# Replacements in a minibinder against parvalbumin

The target was muscle-like parvalbumin from *Elgaria multicarinata webbii*.

Target sequence: MAMTDLFNAADIKKAVEAFSAPGSFNHQKFFVMVGMKKKTPEELKKIYDFLDRDQSGVLEEEEIISLLRNFSPEGRILTAAETKAMMAAGDKDGDGKIGIEDFLTMMAEL

Starting binder sequence: QQSKEERIARLRQRADRLYNIAQSYLRIAVFYLRAKRASGDPDDRAYYRAQFFYYDNIYFQYSFLEQQVLDQIEELEAQ

This is the structural model for those sequences.
Amino acid sequence: MAMTDLFNAADIKKAVEAFSAPGSFNHQKFFVMVGMKKKTPEELKKIYDFLDRDQSGVLEEEEIISLLRNFSPEGRILTAAETKAMMAAGDKDGDGKIGIEDFLTMMAEL
Amino acid sequence: QQSKEERIARLRQRADRLYNIAQSYLRIAVFYLRAKRASGDPDDRAYYRAQFFYYDNIYFQYSFLEQQVLDQIEELEAQ
Repeated sequence: MAMTDLFNAADIKKAVEAFSAPGSFNHQKFFVMVGMKKKTPEELKKIYDFLDRDQSGVLEEEEIISLLRNFSPEGRILTAAETKAMMAAGDKDGDGKIGIEDFLTMMAEL
Repeated sequence: QQSKEERIARLRQRADRLYNIAQSYLRIAVFYLRAKRASGDPDDRAYYRAQFFYYDNIYFQYSFLEQQVLDQIEELEAQ
């Protein structure tokens, strides 16, 4: 499964380009731009499972760092600060992990 | 001359091969990610993390190539 199966390719291109400068990434704006607000719970689960590279049931720093690459081969690696900002938004316990419930909460807050 | 259907079938075979290559590299990347997460030694963790990103990048390269072939199929089907 590719992200282009779930998202409009033009929306992806615009979103990735909008945050091409290191340090510019905002996950809330990015997800709105790709159309995440329109996704069903089933689609959100598929997206989460795609991002969860080792199928551990949690997203950790390594998956967040390469977030943009899941959407586009031209997607850059996030900076440490950008990664921490997104992790902090989803990681209620401060344990460095975003579970499926945390992810769904983040998507509901878009 | 190959029919449109035969050209599409060959492209699907190419996409399948690229998919399988990508999945092989994903499995390697996942191995190193799990090794990193299971290790307590800082030097081993740094090494495993670097290996994860190296193979994860190769995975994405092949996934992109597969998508290009899938796009060609879609373009042909639209003709």

Every structure and binding outcome described here was predicted by computation, and none was measured.

## Trial 1: L26M and R34D

L26M and R34D, both in the binder's first helix, gave a large predicted loss against the starting design, which remained the current lead. Binder L26 had only grazed target R53, whereas binder R34 had rested on target D54 and hydrogen-bonded to its backbone. The variant could not be placed on the target with confidence. Aspartate cannot donate arginine's hydrogen bond and would bring negative charge toward D54, making R34D the likelier cause, although the two replacements were not separated.

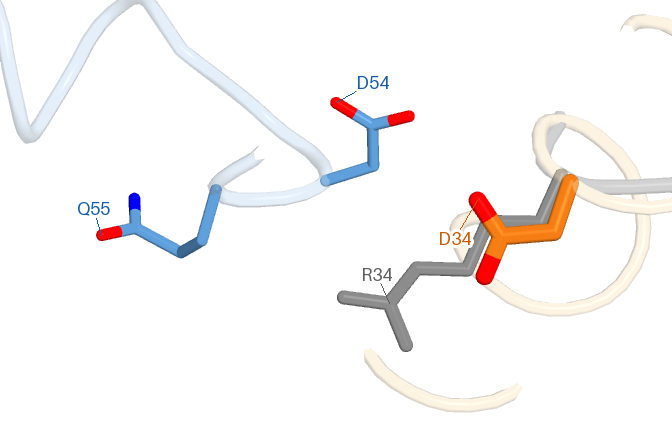
R34D near target D54 and Q55, with the variant laid onto the earlier pose, the old side chain gray, the new one orange and target residues blue. These views use one predicted model apiece and draw its polar contacts as dashes; the discussion ignores those that don't recur across predictions.

## Trial 2: R37F and F60D

The pair R37F and F60D ranked far worse and was discarded. In the binder's first helix, R37 had formed salt bridges with target D54, E60, E62 and E63. In its second helix, F60 had lain against target R53, R69 and N70. No reliable pose emerged for the variant. Phenylalanine offers an acidic cluster no countercharge, and aspartate lacks a ring's broad packing surface, so either replacement could have done the damage.

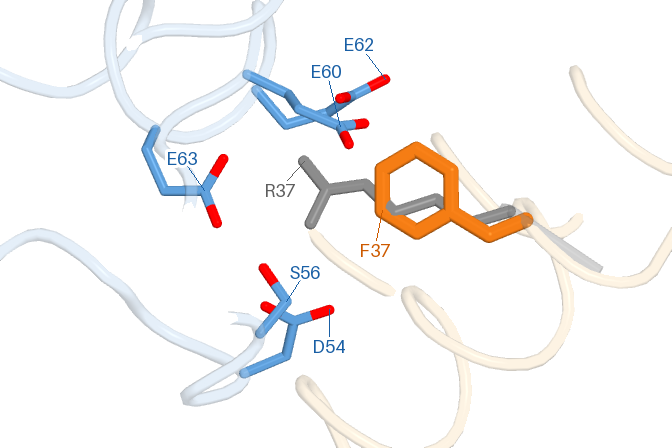
R37F among target D54, S56, E60, E62 and E63, with the variant laid onto the earlier pose.

## Trial 3: F64L and Q68R

With F64L and Q68R in the second helix, the binder was more likely to bind, by the model, and became the current lead. Binder F64 had packed against target P73, and leucine reached both P73 and E74 in that loop. Neither glutamine nor arginine at binder position 68 held a steady contact.

The first helix also shifted its contacts. Binder L33 met target E63, binder K36 paired with target E60, and binder R37 gained a hydrogen bond to target S56 while giving up its salt bridge to E62. Leucine may have fitted the loop better, and arginine may have suited the acidic target from a distance, but neither could be credited alone.

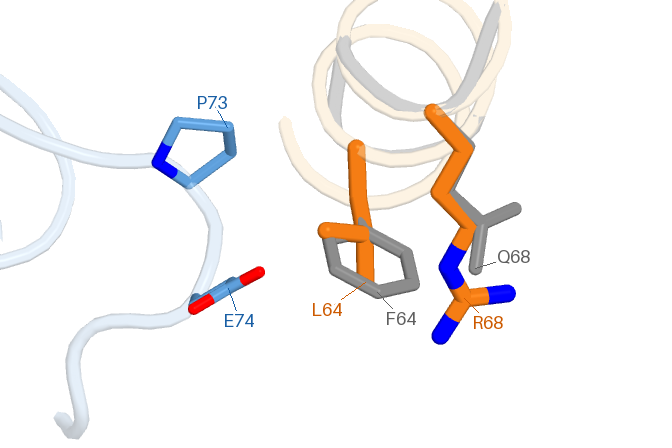
F64L and Q68R near target P73 and E74, with the old binder laid onto the new pose.

## Trial 4: S63A

S63A produced a predicted gain and was carried forward. This second-helix position made only glancing contact with target P73, both before and after, so the contacts did not explain the improvement. Alanine favors a helix more than serine does and has no hydroxyl needing a partner, and either property might have helped.

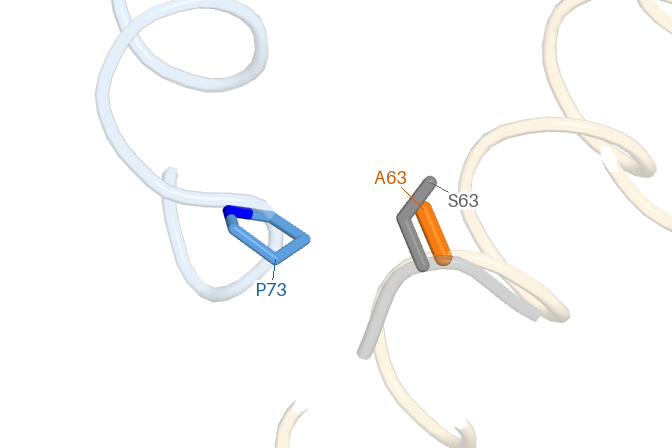
S63A beside target P73.

## Trial 5: R49K and F52Q

Combining R49K with F52Q made the design far inferior by the score, and both were dropped. In the second helix, binder R49 had packed against target E62 and formed a salt bridge with it, but lysine paired with target E61 instead. Glutamine at binder position 52 still touched E62, as phenylalanine had.

Nearby, binder F53 left target E62 and I65 for I77, and binder L33 lost target E63. Keeping the positive charge was thus insufficient in this pair, which appeared to disturb the close fit around E62.

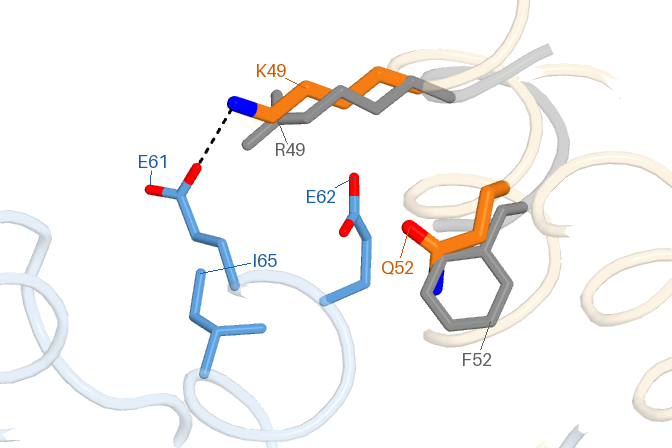
R49K and F52Q near target E61, E62 and I65.

## Trial 6: L26P and R49N

L26P together with R49N ranked worse, leaving the current lead in place. Proline at binder position 26 lost leucine's light touch on target R53, and it also tends to distort a helix. The short, neutral asparagine at binder position 49 scarcely reached target E62 and could not keep the salt bridge.

Binder K36 lost its bridge to target E60 and its packing on E62, and binder L33 lost target E63. New contacts from binder R37 to target E62 and from binder A63 to target P73 evidently did not compensate. Helix strain and lost charge pairing were both plausible causes.

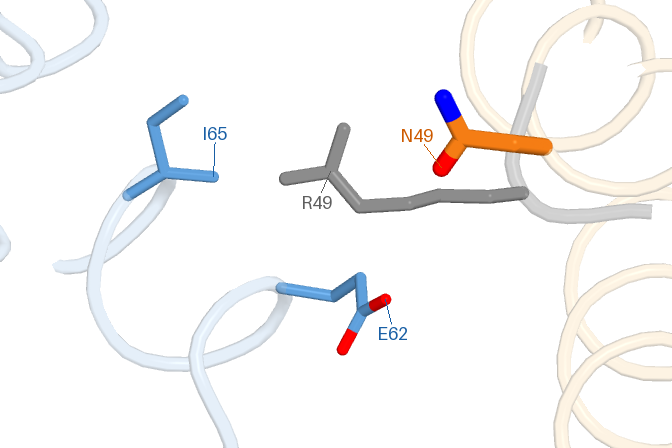
R49N near target E62 and I65.

## Trial 7: N57W

A large predicted loss followed N57W, which was rejected. Binder N57, in the second helix, had hydrogen-bonded to target R69, whereas tryptophan only brushed that residue. Binder F60 also lost its packing against target R53, although binder R49 gained a salt bridge to target E61. The bulky ring probably fitted poorly where a small polar group had sat, unsettling its neighbors as well as removing the bond.

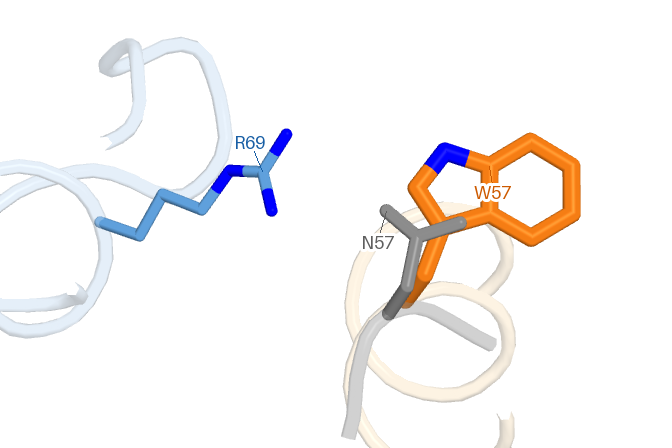
N57W beside target R69.

## Trial 8: L33M and F60Y

The variant carrying L33M and F60Y was less likely to bind, by the model, and was not kept. Methionine at position 33 of the first helix packed against target D54, E62 and E63, just as leucine had. Tyrosine at binder position 60 retained the ring's contacts with target R53, S66, R69 and N70 and added hydrogen bonds to R53 and N70. The only contact lost was the packing of binder K36 on target E62.

These changes did not readily explain the result. Methionine's flexibility or the cost of drawing a hydroxyl out of water might have contributed, but extra hydrogen bonds were no guarantee of a better design.

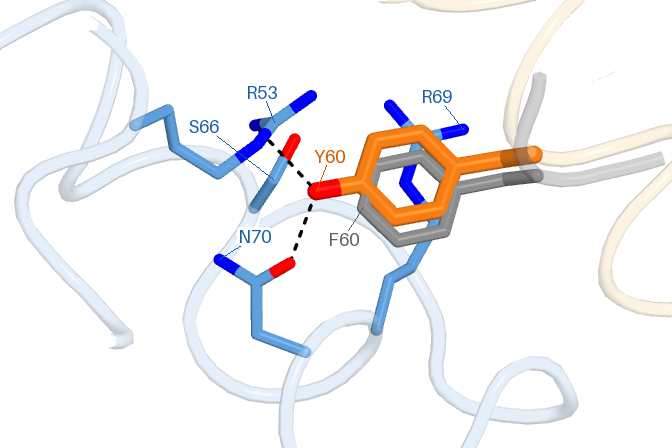
F60Y among target R53, S66, R69 and N70.

## Trial 9: D56E

D56E left the ranking essentially unchanged, so the current lead kept its aspartate. The longer acid in the second helix preserved the salt bridge to target R53 and added a hydrogen bond to target S66. Binder R49 gained target E61 and binder A63 gained packing on target P73, while binder L33 lost target E63 and binder F60 lost R53. The exchanges seemed to balance, suggesting that either acid could serve opposite R53.

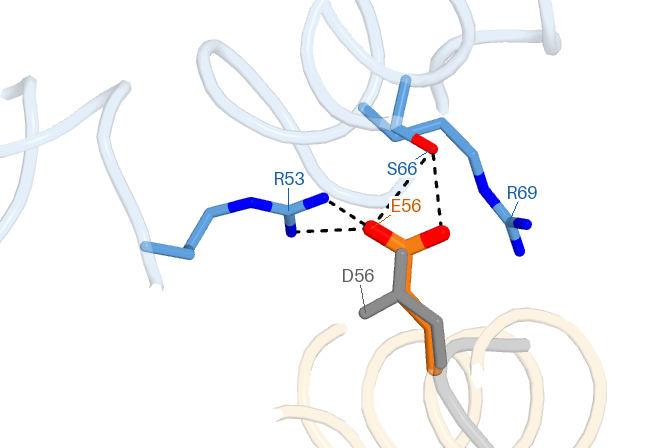
D56E near target R53, S66 and R69.

## Trial 10: R37M

On its own, R37M ranked far worse and was discarded. Binder R37 had made salt bridges to target D54 and E60 and a hydrogen bond to target S56, while also packing against S56 and E60. With methionine there, the model found no dependable binding arrangement. Methionine is long and flexible like arginine but lacks its charged, hydrogen-bonding tip, so that tip was probably what this acidic loop required.

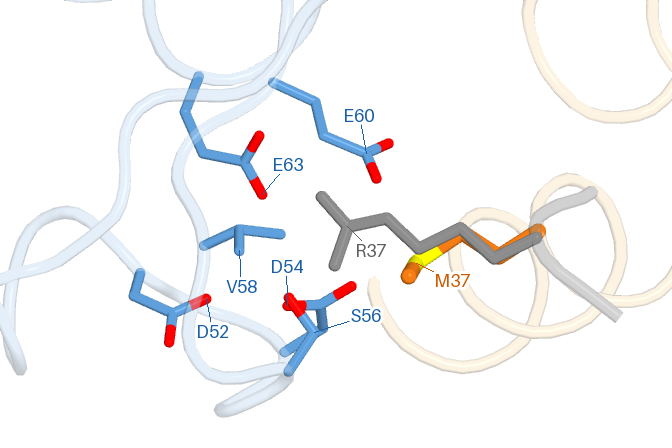
R37M facing the target loop that includes D54, S56 and E60.

## Trial 11: F53N

F53N was inferior by the score and was not adopted. From the second helix, binder F53 had packed against target E62 and I65, but asparagine made no lasting contact with the target. No other contacts changed. The simplest reading was that a small polar side chain could not replace the ring's cover over the isoleucine and the carbon stem of the glutamate.

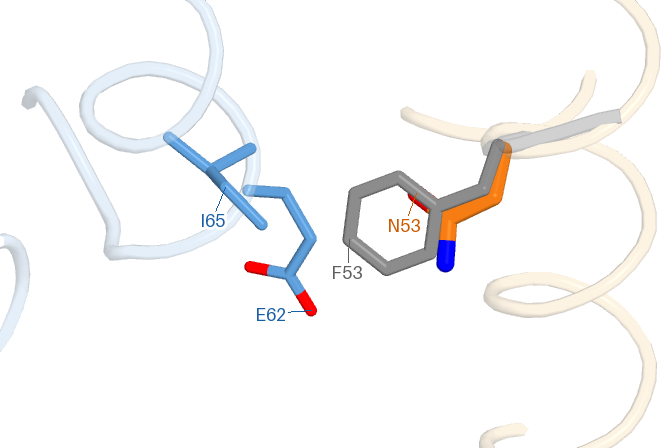
F53N near target E62 and I65.

## Trial 12: F60W and Q67H

F60W and Q67H brought a predicted gain, and this variant became the current lead. Tryptophan at binder position 60 covered the same target residues as phenylalanine had, namely R53, S66, R69 and N70. Farther along the second helix, Q67 had only skimmed target P73, whereas histidine packed against both P73 and E74.

Flat rings stack well against proline and arginine, so either replacement might have improved the fit. The gain came despite the loss of the hydrogen bond from binder N57 to target R69, which suggested that bulk, more than that missing bond, had been the trouble with N57W.

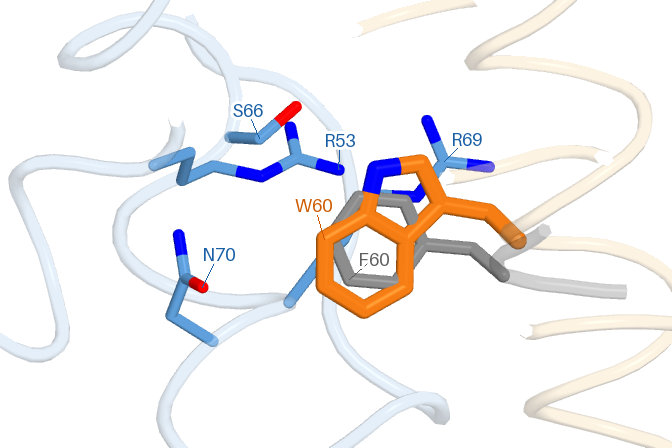
F60W among target R53, S66, R69 and N70.

## Trial 13: Y19H

Y19H made no appreciable predicted difference and was not carried forward. Neither tyrosine nor histidine at this first-helix position held a steady contact with the target, consistent with a site outside the interface.

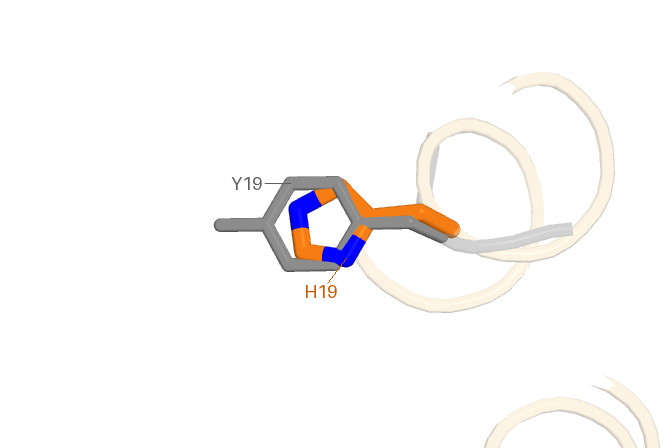
Y19H, with no target residue close enough to be drawn.

## Trial 14: R34K and F52L

With R34K and F52L, the design was much less likely to bind, by the model, and the current lead stood. Lysine at binder position 34 still rested on target D54 but lost arginine's hydrogen bond to its backbone. Leucine at binder position 52 still touched target E62, yet binder R49 stopped packing there and binder L33 lost target E63.

Both replacements were chemically conservative. The result suggested that the shape of arginine's tip, the flat face of phenylalanine, or both mattered beyond simple charge and hydrophobicity.

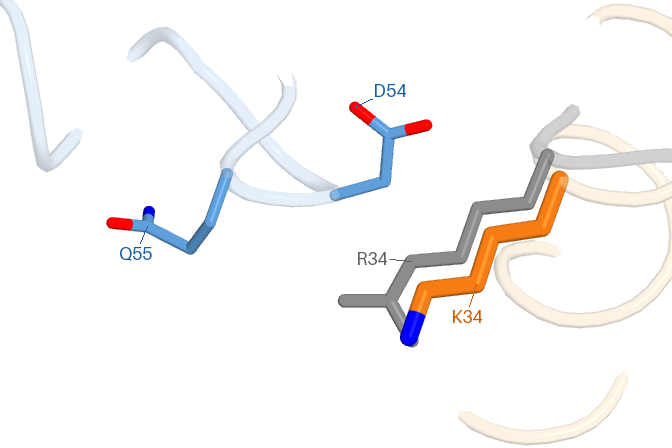
R34K beside target D54 and Q55.

## Trial 15: R37Q and Y59W

R37Q paired with Y59W gave a large predicted loss and was rejected. Binder R37 had been bonded to target D54, S56 and E60, while Y59, in the binder's second helix, had made only marginal contact with target R53. The variant's position on the target was too uncertain to assign contacts. Glutamine can hydrogen-bond but is shorter and uncharged, so the result fitted the earlier losses at position 37, though Y59W may have contributed.

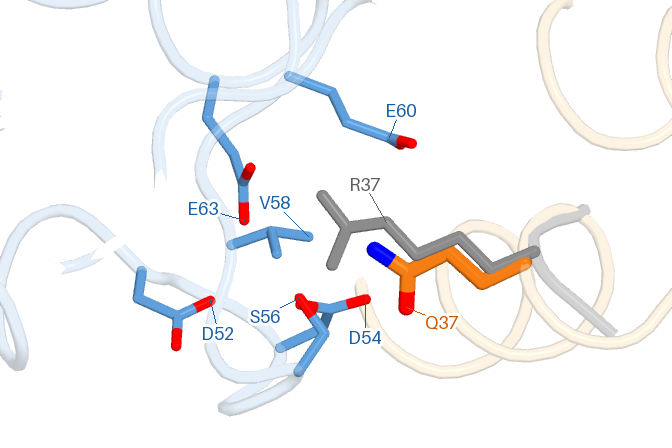
R37Q near target D54, S56, E60 and E63, with the variant laid onto the earlier pose.

## Trial 16: A63D

A63D was far inferior by the score, so alanine stayed. Like alanine, aspartate at binder position 63 just grazed target P73. Binder H67 lost its packing against target E74, while an unfavorable approach of binder D71 to E74 also disappeared. These small shifts hardly accounted for so large a loss. Aspartate favors helices poorly and is costly to shield from water, which would fit the earlier preference for alanine over serine.

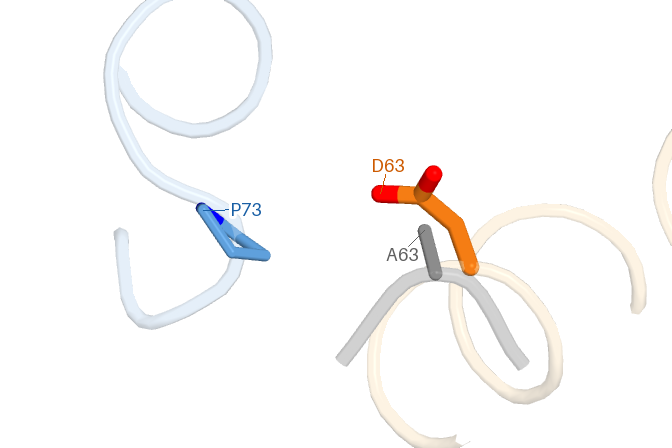
A63D beside target P73.

## Trial 17: S24G and L26D

S24G and L26D, both in the first helix, ranked better and were carried forward. Binder position 24 had no steady target contact as either serine or glycine. At binder position 26, leucine's faint contact with target R53 became a salt bridge from aspartate, while binder W60 ceased to pack against R53. The new charge pair was the most evident explanation, although L26D was never tested without S24G.

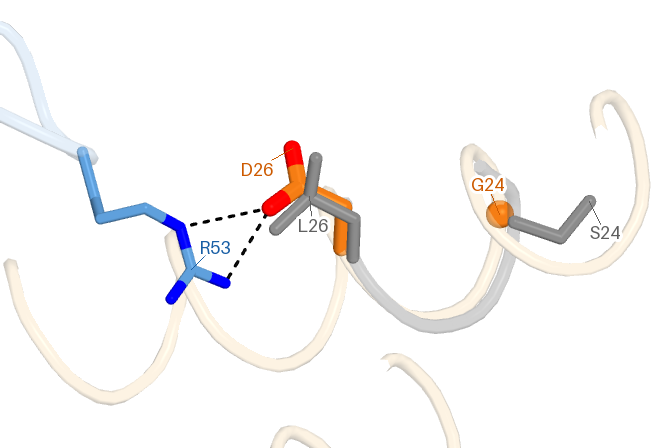
L26D and S24G, shown with target R53.

## The final design

The variant from trial 17 was the best overall and ranked far better than the start, with a confidently predicted interface. It carried S24G, L26D, F60W, S63A, F64L, Q67H and Q68R.

Final binder sequence: QQSKEERIARLRQRADRLYNIAQGYDRIAVFYLRAKRASGDPDDRAYYRAQFFYYDNIYWQYALLEHRVLDQIEELEAQ

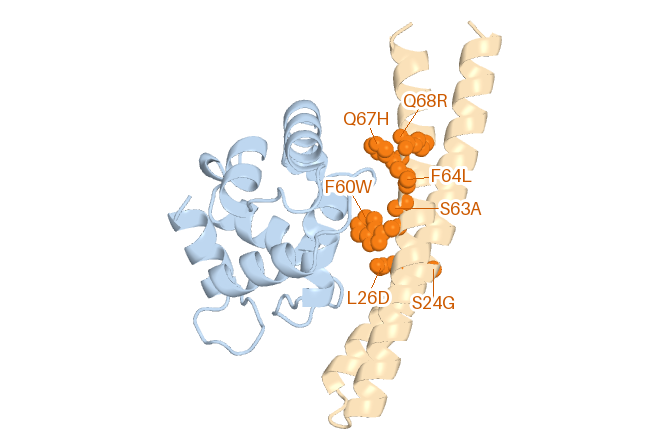
The whole final complex, with the target pale blue, the binder pale orange and side chains that differ from the start as orange spheres.

## What this target wants from a binder

The predictions favored positive side chains facing the target's acidic stretch from D54 to E63. Binder R37, engaging target D54, S56 and E60, had the strongest support, since every variant without it lost a reliable pose. Binder R34 bonded to the backbone of target D54, binder K36 paired with target E60 and E62, and binder R49 paired with E62. Among these charges, binder V30, L33, F52 and F53 supplied nonpolar packing, with F53 supported by a replacement made alone.

Opposite target R53, the predictions favored acids, namely aspartate at binder position 26 and either aspartate or glutamate at 56. The target surface at S66, R69 and N70 suited a large aromatic residue at binder position 60, with tryptophan in the best design. Near target P73 and E74, the preferred set was a small alanine at binder position 63, leucine at 64, histidine at 67 and arginine at 68. That arginine formed a salt bridge with E74 in the final complex, although binder D71 remained unfavorably close to the same acid.

The predictions argued against neutral residues at binder position 37, a bulky ring at 57, a small polar residue at 53 and aspartate at 63. They also cautioned against replacing binder R34, R49 or F52, even with similar residues, though these positions were changed only as part of paired replacements.